# Side-chain chemistry of a minibinder against cellulose synthase

This site on cellulose synthase poses a mixed chemical problem. Leucine, valine and tyrosine side chains offer nonpolar surface, while the alanine- and glycine-rich loops beside them expose backbone groups that need hydrogen-bond partners. A binder has to cover the former without leaving the latter unsatisfied.

Target sequence: MKQEDLQTSTTLDYYRQRQTQPGWQDLVGLLIAGISDNAGDEDKRQFLNLVGEQLACRFPQPAAATVGELEDGLNRLWSGFHWGYVRLTPEATALSLRHCATPAGQSEPVWVSGLAAVLEGAYARWLLDQGGQRHVALRWQQDSAGGEMTFRYENSR

Starting minibinder, 85 residues: MSEEELSEEVRERVEEILEEAEEDMREVREEAGGAEIFAELSAEGREPGYLVLIDSDDVEEARELNREVKRRLREYAERIREVLR

A model of the two together, with the target as the first chain:
Amino acid sequence: MKQEDLQTSTTLDYYRQRQTQPGWQDLVGLLIAGISDNAGDEDKRQFLNLVGEQLACRFPQPAAATVGELEDGLNRLWSGFHWGYVRLTPEATALSLRHCATPAGQSEPVWVSGLAAVLEGAYARWLLDQGGQRHVALRWQQDSAGGEMTFRYENSR
Amino acid sequence: MSEEELSEEVRERVEEILEEAEEDMREVREEAGGAEIFAELSAEGREPGYLVLIDSDDVEEARELNREVKRRLREYAERIREVLR
């Protein structure tokens, strides 16, 4: 383990940093921090969920029959954004979305929670467009290790 | 459609249909072999909806299964619409 794992982690961080958009990403990070300083956590999340919803509305996904079709469409978008990629794992009544190689930010906890809230809103809207319902929760699992974020779409009926 | 309130009988009818659909989907999943099926029928407010995504190594089979599952869920959704009308 040891040396190869450390080199792999450093390599991943290098490529995540290459995907940043200097200037613009710094500005977005400052805006997220400003929201965090002036709003409670739930208000911040709800606002950024709306931003994510608008992102999904601007970049709609065609109707998909398979996981691969939806993944491919989303990953074409994420590749163009330099926002990493997503993997979808279906279960009987839940869908897991694992977003990998997310863009790195400066104030890691604030950046991570802000980006996750945007992605929550975006993924929730894309799934709504595919036939889902607003009352079915899509939630970030509050994970960020290795630049990965997991979201779960699950009806708690 | 009445806005007064959903009667308890109406809510029970909708829940029965949702449970029936869930049991049907459980059987479909057991018979699907190597395909993983996400199928969700939900009803809130005035309009039922369903989301179906299939994960399978056989894309043609996945598309056919998606159509079949959607056809079944559409029938349950129509029954819910009739109850809510």
């Amino acid at each position: 383990m040891k040396q190869e794992d450390l080199q792999t982690s450093t390599t991943l961080d290098y490529y995540r940093q290459r995907q940043t958009q200097p200037g613009w990403q710094d500005l977005v990070g400052l805006l997220i921090a400003g929201i965090s300083d002036n709003a409670g956590d739930e208000d911040k999340r709800q606002f950024l969920n709306l931003v994510g919803e608008q992102l999904a509305c601007r970049f709609p996904q065609p109707a998909a029959a398979t996981v691969g079709e939806l993944e491919d469409g989303l990953n074409r978008l994420w590749s163009g954004f330099h926002w990493g990629y997503v993997r979808l794992t279906p279960e009987a009544t839940a869908l897991s979305l694992r977003h990998c190689a997310t863009p790195a930010g400066q104030s890691e906890p604030v950046w991570v929670s802000g980006l996750a809230a945007v992605l929550e809103g975006a993924y929730a809207r894309w799934l709504l467009d595919q036939g889902g319902q607003r009352h079915v929760a899509l939630r970030w699992q509050q994970d960020s290790a290795g630049g990965e974020m997991t979201f779960r779409y699950e009806n708690s009926r | 459609m009445s806005e007064e309130e959903l009667s308890e009988e109406v809510r029970e009818r909708v829940e029965e249909i949702l449970e029936e659909a869930e049991e049907d989907m459980r059987e479909v999943r057991e018979e699907a072999g190597g395909a993983e099926i996400f199928a969700e029928l939900s009803a809130e407010g005035r309009e039922p909806g369903y989301l179906v995504l299939i994960d399978s190594d056989d894309v043609e089979e996945a598309r056919e299964l998606n159509r079949e599952v959607k056809r079944r869920l559409r029938e349950y959704a129509e029954r819910i619409r009739e109850v809510l009308r």

All structures and outcomes here come from computation, not experiment. Each design makes substitutions in the parent sequence, the best binder up to that point, and is compared with it.

## 1. E40N

Binder Glu40, in the first strand, rests against target Asn155 and hydrogen-bonds to it. E40N leaves the predicted hold on the target much tighter and is carried forward.

Asn40 keeps that bond, adds one to the backbone of target Thr93 and packs against target Tyr153. Binder Ala39 and Leu41 gain backbone bonds to target Ala92 and Asn155, respectively. The shorter, neutral amide probably lets the strand settle closer.

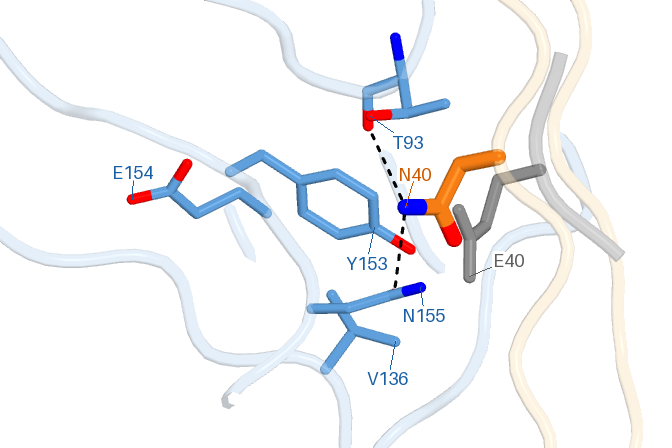
E40N near target Thr93, Tyr153 and Asn155, with the old side chain gray, the new one orange and target residues blue. Each close-up shows one of several predicted models, with close polar atoms joined by dashes; a bond that most other predictions lack is treated as absent in the text.

## 2. I37P/N40I/S42E/A43V

Binder Asn40 bonds to target Thr93 and Asn155, while binder Ile37 and Ser42 only graze the target and Ala43 has no stable contact. After these substitutions, the binder is predicted to hold on far more loosely.

No reliable bound arrangement emerges. Isoleucine cannot make the amide's hydrogen bonds and proline may distort the strand, but the effects are inseparable.

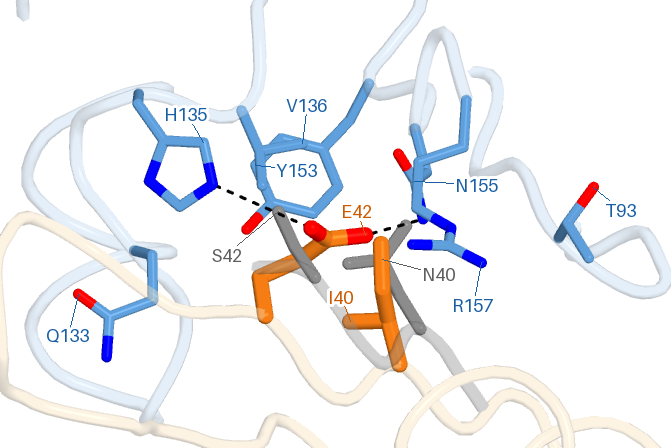
S42E and N40I near target Thr93, Gln133, Tyr153 and Asn155.

## 3. E44H/R63Y

Binder Glu44 touches target Asn155 and bonds to Ser156. In the second helix, binder Arg63 touches target Ala65 and forms a salt bridge with Glu69. E44H/R63Y likely leaves complex formation unaffected, and the parent stays.

His44 lies against target His135, while Tyr63 contacts target Thr66 and hydrogen-bonds to Glu69. The new interactions may simply offset those lost.

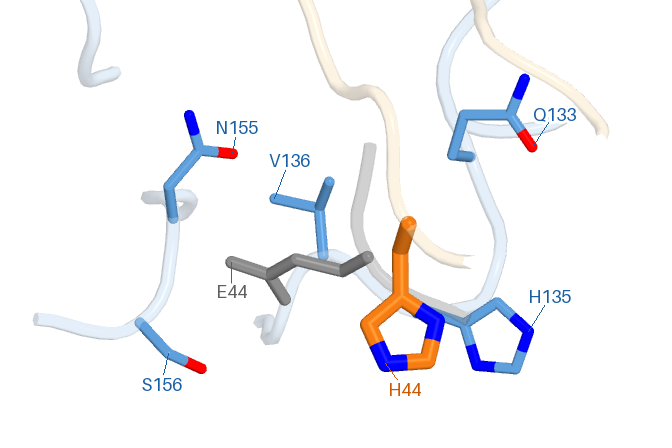
E44H near target His135, Asn155 and Ser156.

## 4. Y50L/L51Y

In the second strand, binder Tyr50 brushes target Gly131 and Gly132, and binder Leu51 nestles among those glycines, Leu127, Gln130 and Tyr153. The computed verdict on Y50L/L51Y is greatly reduced binding.

The complex cannot be modelled with confidence. A tyrosine may be too bulky for the space around position 51, though Y50L could contribute.

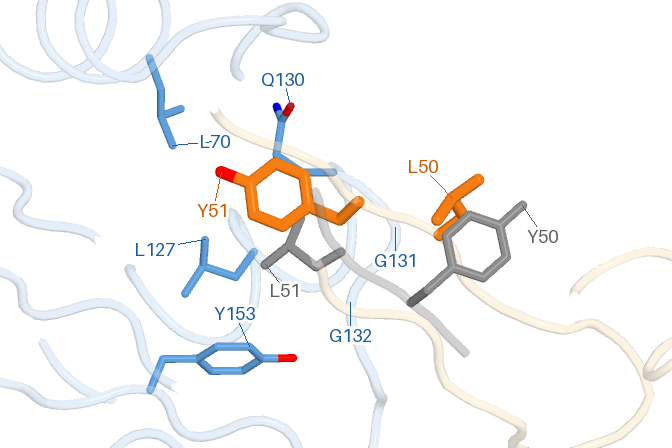
L51Y and Y50L near target Leu127, Gln130, Gly131 and Tyr153.

## 5. F38L/A39V/A43L/E44I

Binder Phe38 covers target Thr93, Ala94, Leu95 and Tyr153. Binder Ala39 pairs with the target's Ala92 backbone, Glu44 bonds to its Ser156, and Ala43 has no regular partner. Taken together, these substitutions appear to disfavor predicted binding strongly.

No dependable placement is found. Losing the broad aromatic ring and the glutamate's hydrogen bonds could both matter.

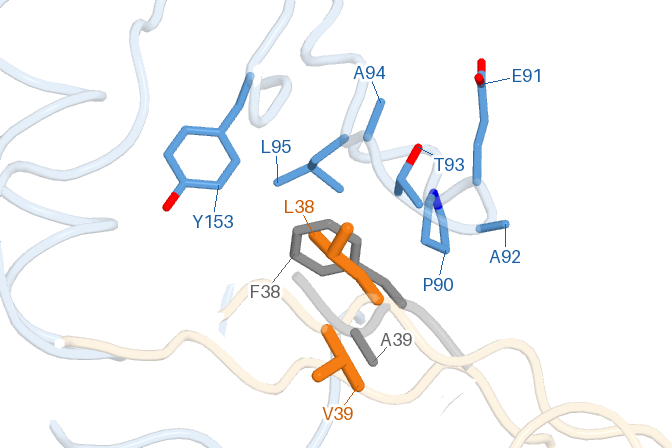
F38L and A39V near target Ala92, Thr93, Leu95 and Tyr153.

## 6. R29Y/F38W/P48D/R63F

Consider R29Y/F38W/P48D/R63F. Binder Arg29, in the first helix, bonds to the target's Ala92 backbone, Phe38 covers its Leu95 patch, Pro48 skims its Gln133, and Arg63 pairs with its Glu69. Relative to the parent sequence, predicted affinity is sharply lowered.

The binding mode is unresolved. Tryptophan may crowd the patch, and phenylalanine offers target Glu69 neither charge nor a hydrogen-bond donor.

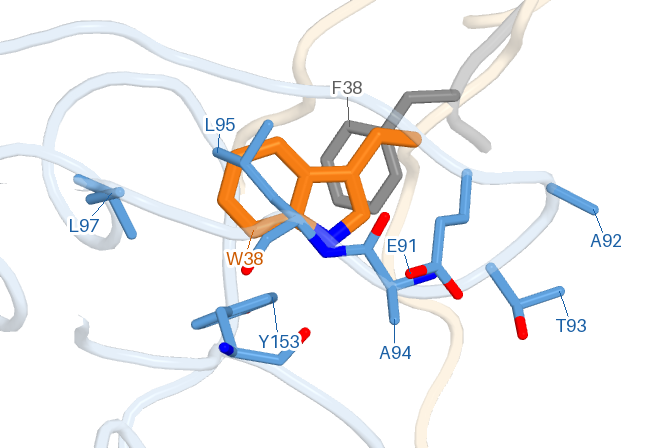
F38W overlaid on the parent's pose, near target Thr93, Leu95 and Tyr153.

## 7. R29M/A43H

Binder Arg29 lies on target Ala92 and bonds to its backbone; binder Ala43 makes no lasting contact. R29M/A43H leaves the modelled hold looser.

Met29 scarcely reaches target Ala92, and binder Ala39 and Asn40 lose their bonds to target Ala92 and Thr93. A backbone bond from His43 to target His135 and new salt bridges to target Arg157 apparently do not compensate. Arginine may help seat the first strand.

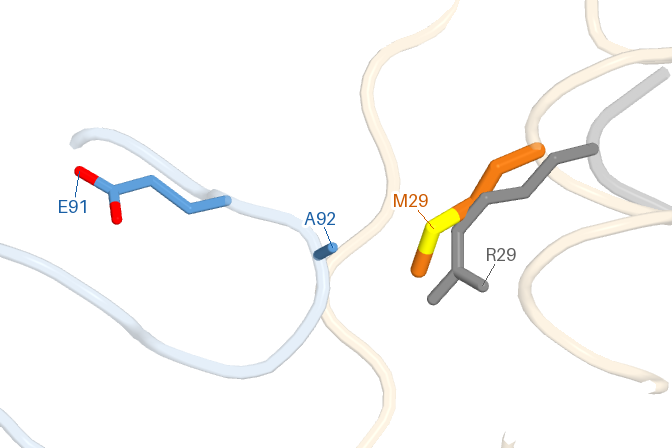
R29M near target Glu91 and Ala92.

## 8. F38K/D55L

Binder Phe38 sits on the patch around target Leu95, and binder Asp55 against target Val67 and Pro90. After F38K/D55L, the binder is expected to hold on much more loosely.

No trustworthy complex results. Placing a charge on a largely nonpolar patch is a plausible cause, although D55L is not tested separately.

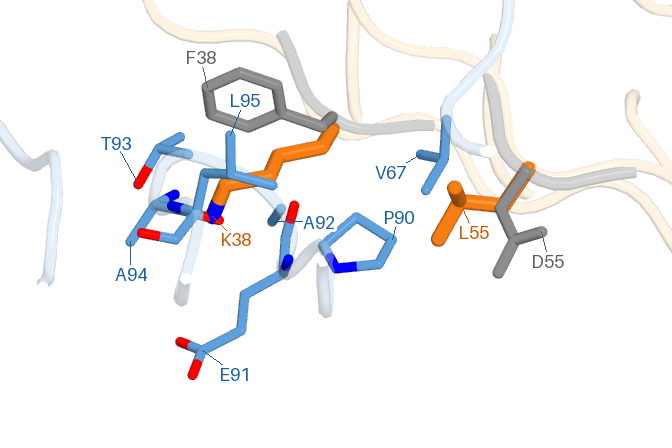
F38K and D55L overlaid on the parent's pose, near target Val67, Pro90 and Leu95.

## 9. E47D

Binder Glu47, in the second strand, bonds through its backbone to target Gln133. In the prediction, E47D likely disfavors complex formation.

Asp47 retains that bond, but binder Glu44 loses its packing on target Asn155 and Ser156 and its bond to the latter's backbone. The effect seems indirect: aspartate, which suits strands poorly, may shift the neighboring turn.

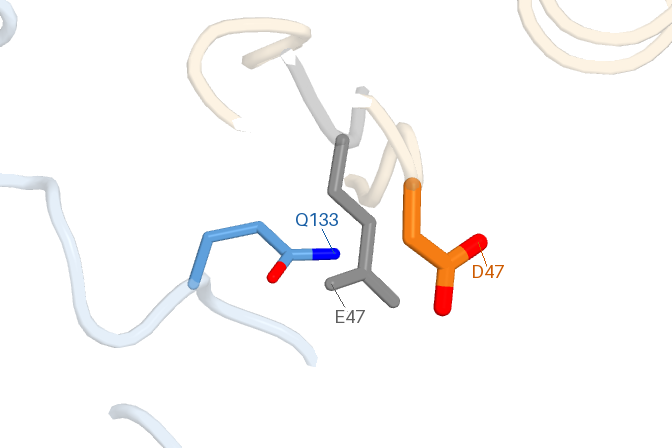
E47D beside target Gln133.

## 10. I37V/A43K/E44D/V59I

Of these binder residues, Glu44 bonds to target Ser156, Ile37 lightly touches target Glu91 and Ala92, Val59 grazes target Glu69, and Ala43 stays mostly clear. The predicted verdict is much reduced binding.

The model gives no credible docking. Aspartate may fall short of target Ser156, but the old contacts hardly explain so large a loss.

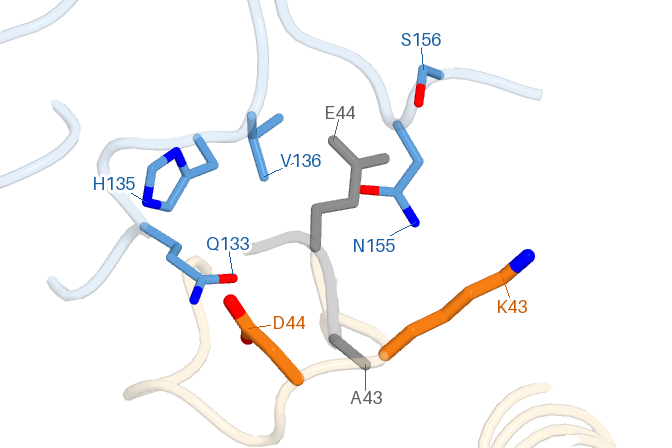
E44D and A43K overlaid on the parent's pose, near target His135, Asn155 and Ser156.

## 11. E36Q/N66A

Binder Glu36 leans on target Pro90, and binder Asn66, in the second helix, bonds to the backbone of target Ala65. As a pair, these substitutions appear to disfavor binding in the model.

Gln36 keeps its contact, but Ala66 loses the bond, and binder Ala39 and Asn40 lose theirs to target Ala92 and Thr93. Removing the amide at 66 is the likelier cause, though it is not isolated.

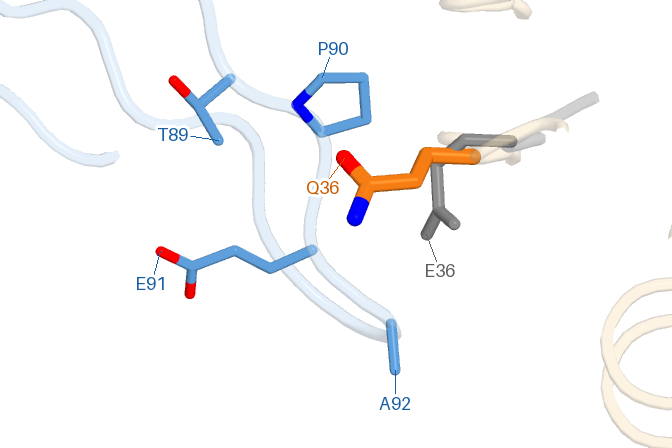
E36Q near target Pro90 and Glu91.

## 12. E36R/E47Q

Consider E36R/E47Q, which replaces the binder glutamates contacting target Pro90 and Gln133. Predicted affinity is neither raised nor lowered, and the parent stays.

Both contacts persist. Binder Leu53 gains target Leu70, while binder Ala39 loses its backbone bond, so that loss is not always costly. Compared with E47D, this suggests that length matters more than charge at 47.

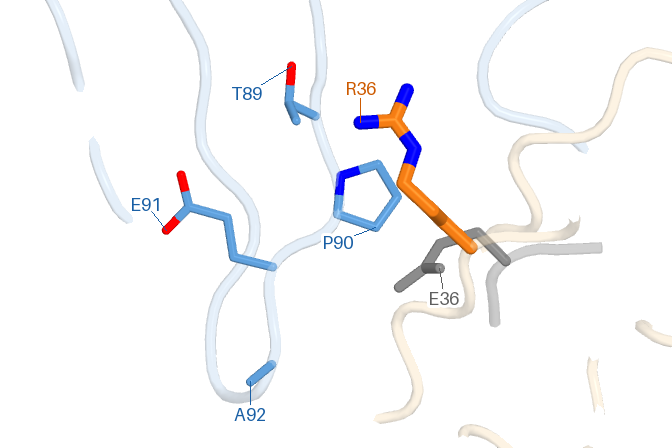
E36R near target Pro90 and Glu91.

## 13. R29W/F38V/Y50S/L51H

Binder Arg29 bonds to target Ala92, Phe38 covers target Leu95, Tyr50 skirts target Gly131, and Leu51 meets target Leu127. These substitutions leave the computed hold far looser.

The binder's position is uncertain. Shrinking one hydrophobic anchor while making the other polar probably removes much of the favorable burial.

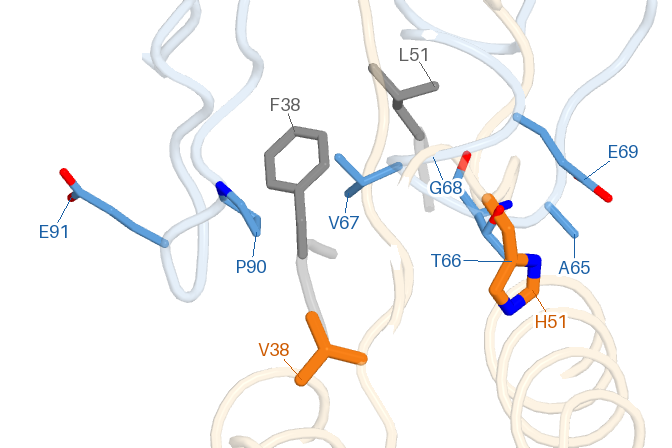
F38V and L51H overlaid on the parent's pose, with target Val67, Glu69 and Pro90.

## 14. Y50F/L51I

Binder Tyr50 has only glancing contact with target Gly131 and Gly132, while binder Leu51 fills the space by target Leu127 and Tyr153. After Y50F/L51I, the binder is predicted to hold on more tightly, and this becomes the parent sequence.

Phe50 forms a backbone-to-backbone bond with target Gly131, and Ile51 keeps most of leucine's contacts. Strand-favoring isoleucine may steady the backbone without adding bulk, but neither substitution can be credited alone.

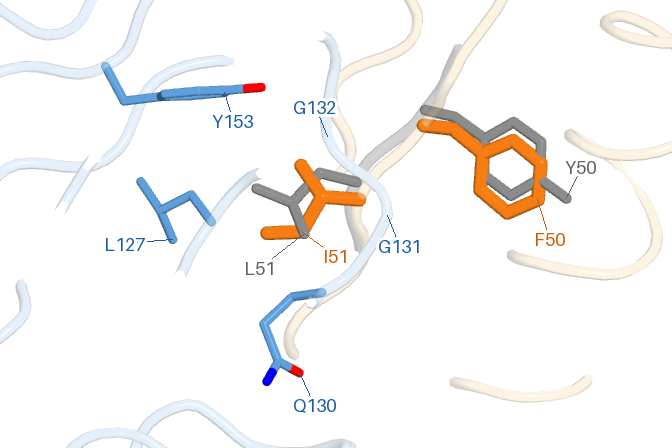
L51I and Y50F near target Leu127, Gly131, Gly132 and Tyr153.

## 15. A39N/P48V

Binder Ala39 pairs with the backbone of target Ala92, and binder Pro48 just reaches target Gln133. A39N/P48V likely leaves predicted complex formation unaffected, so the parent stays.

Both contacts survive, as expected if these side chains contribute little. Binder Ser42 moves from target Gln133 to His135, and binder Glu44 gives up its bonds to target Ser156.

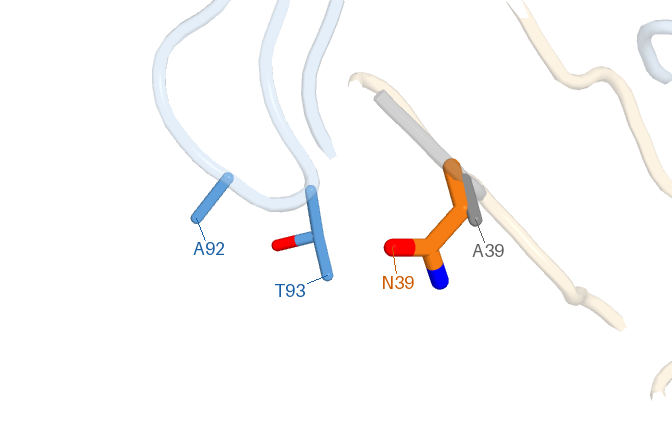
A39N near target Ala92 and Thr93.

## 16. E22N/E44D/E47Q/I54M

Binder Glu22 forms a salt bridge with target Arg157, Glu44 bonds to target Ser156, and Glu47 to target Gln133. Binder Ile54 pairs with the backbone of target Ala65 and Val67. The modelled verdict is severely reduced binding.

No convincing complex forms. Removing the charge at 22 or loosening the strand at 54 could be responsible, as could E44D, which also appears in design 10.

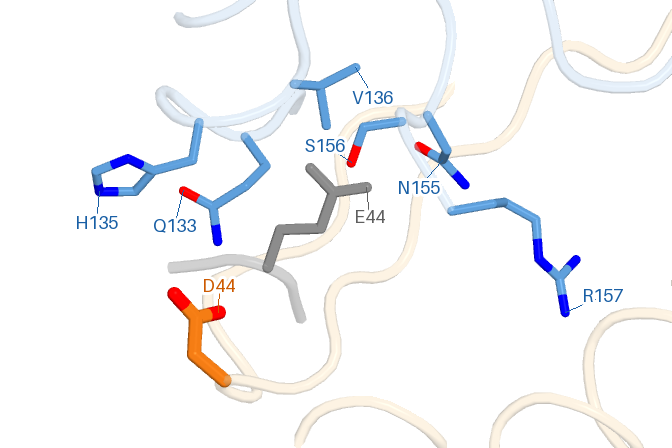
E44D overlaid on the parent's pose, near target His135, Ser156 and Arg157.

## 17. A39N/P48V/R63Y/E64R

Binder Ala39 bonds to target Ala92, Pro48 grazes target Gln133, Arg63 pairs with target Glu69, and Glu64 has no consistent partner. Taken together, these substitutions appear to favor predicted binding and are kept.

Tyr63 hydrogen-bonds to target Glu69 and packs on it and Ala65; Arg64 makes no persistent contact. Since A39N/P48V alone is neutral, the gain probably involves the helix substitutions. However, R63Y brings no net gain alongside E44H in design 3, so an indirect role for Arg64 remains possible.

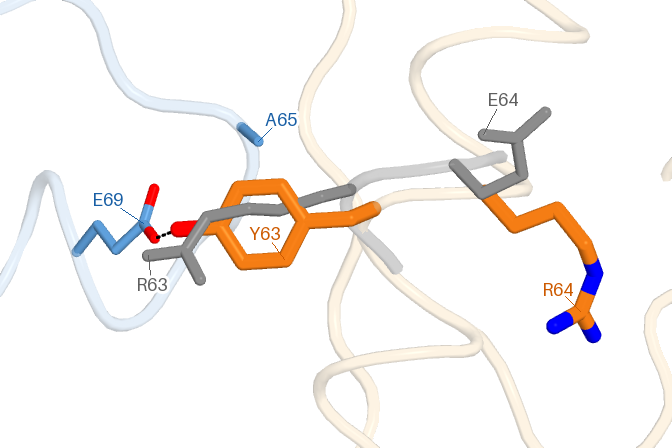
R63Y and E64R near target Ala65 and Glu69.

## What the predictions favor

The best binder carries A39N/E40N/P48V/Y50F/L51I/R63Y/E64R. Its interface is modelled confidently, and its predicted binding is far stronger than at the start.

Final sequence: MSEEELSEEVRERVEEILEEAEEDMREVREEAGGAEIFNNLSAEGREVGFIVLIDSDDVEEAYRLNREVKRRLREYAERIREVLR

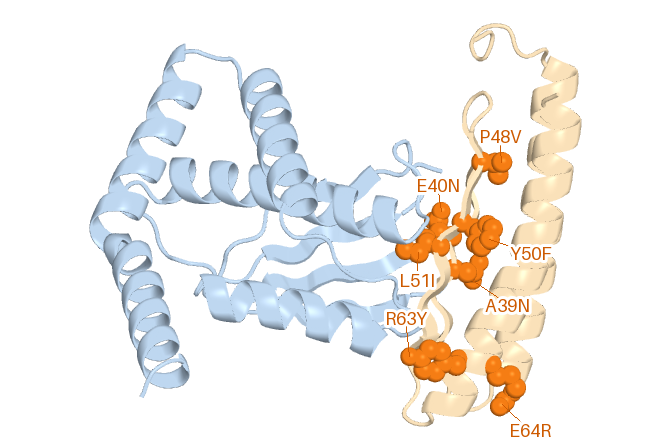
The final complex, with the target pale blue, the binder pale orange and side chains that differ from the start as orange spheres.

The predictions favor two hydrophobic anchors on the binder: phenylalanine at 38, over target Leu95 and Tyr153, and a medium aliphatic side chain at 51, against target Leu127. Around them, the backbones of binder residues 39, 50 and 54 pair with target Ala92, Gly131 and Ala65/Val67, respectively.

The best-supported polar choice is a short, neutral amide at binder position 40, reaching the backbone of target Thr93. The models also favor keeping binder Arg29 and Asn66 as donors to the target backbone, and a donor at 63, such as tyrosine, facing target Glu69.

They disfavor aspartate at binder position 47. Replacing Phe38, putting tyrosine or histidine at 51, or shortening 44 to aspartate also looks risky, although each is seen only alongside other substitutions.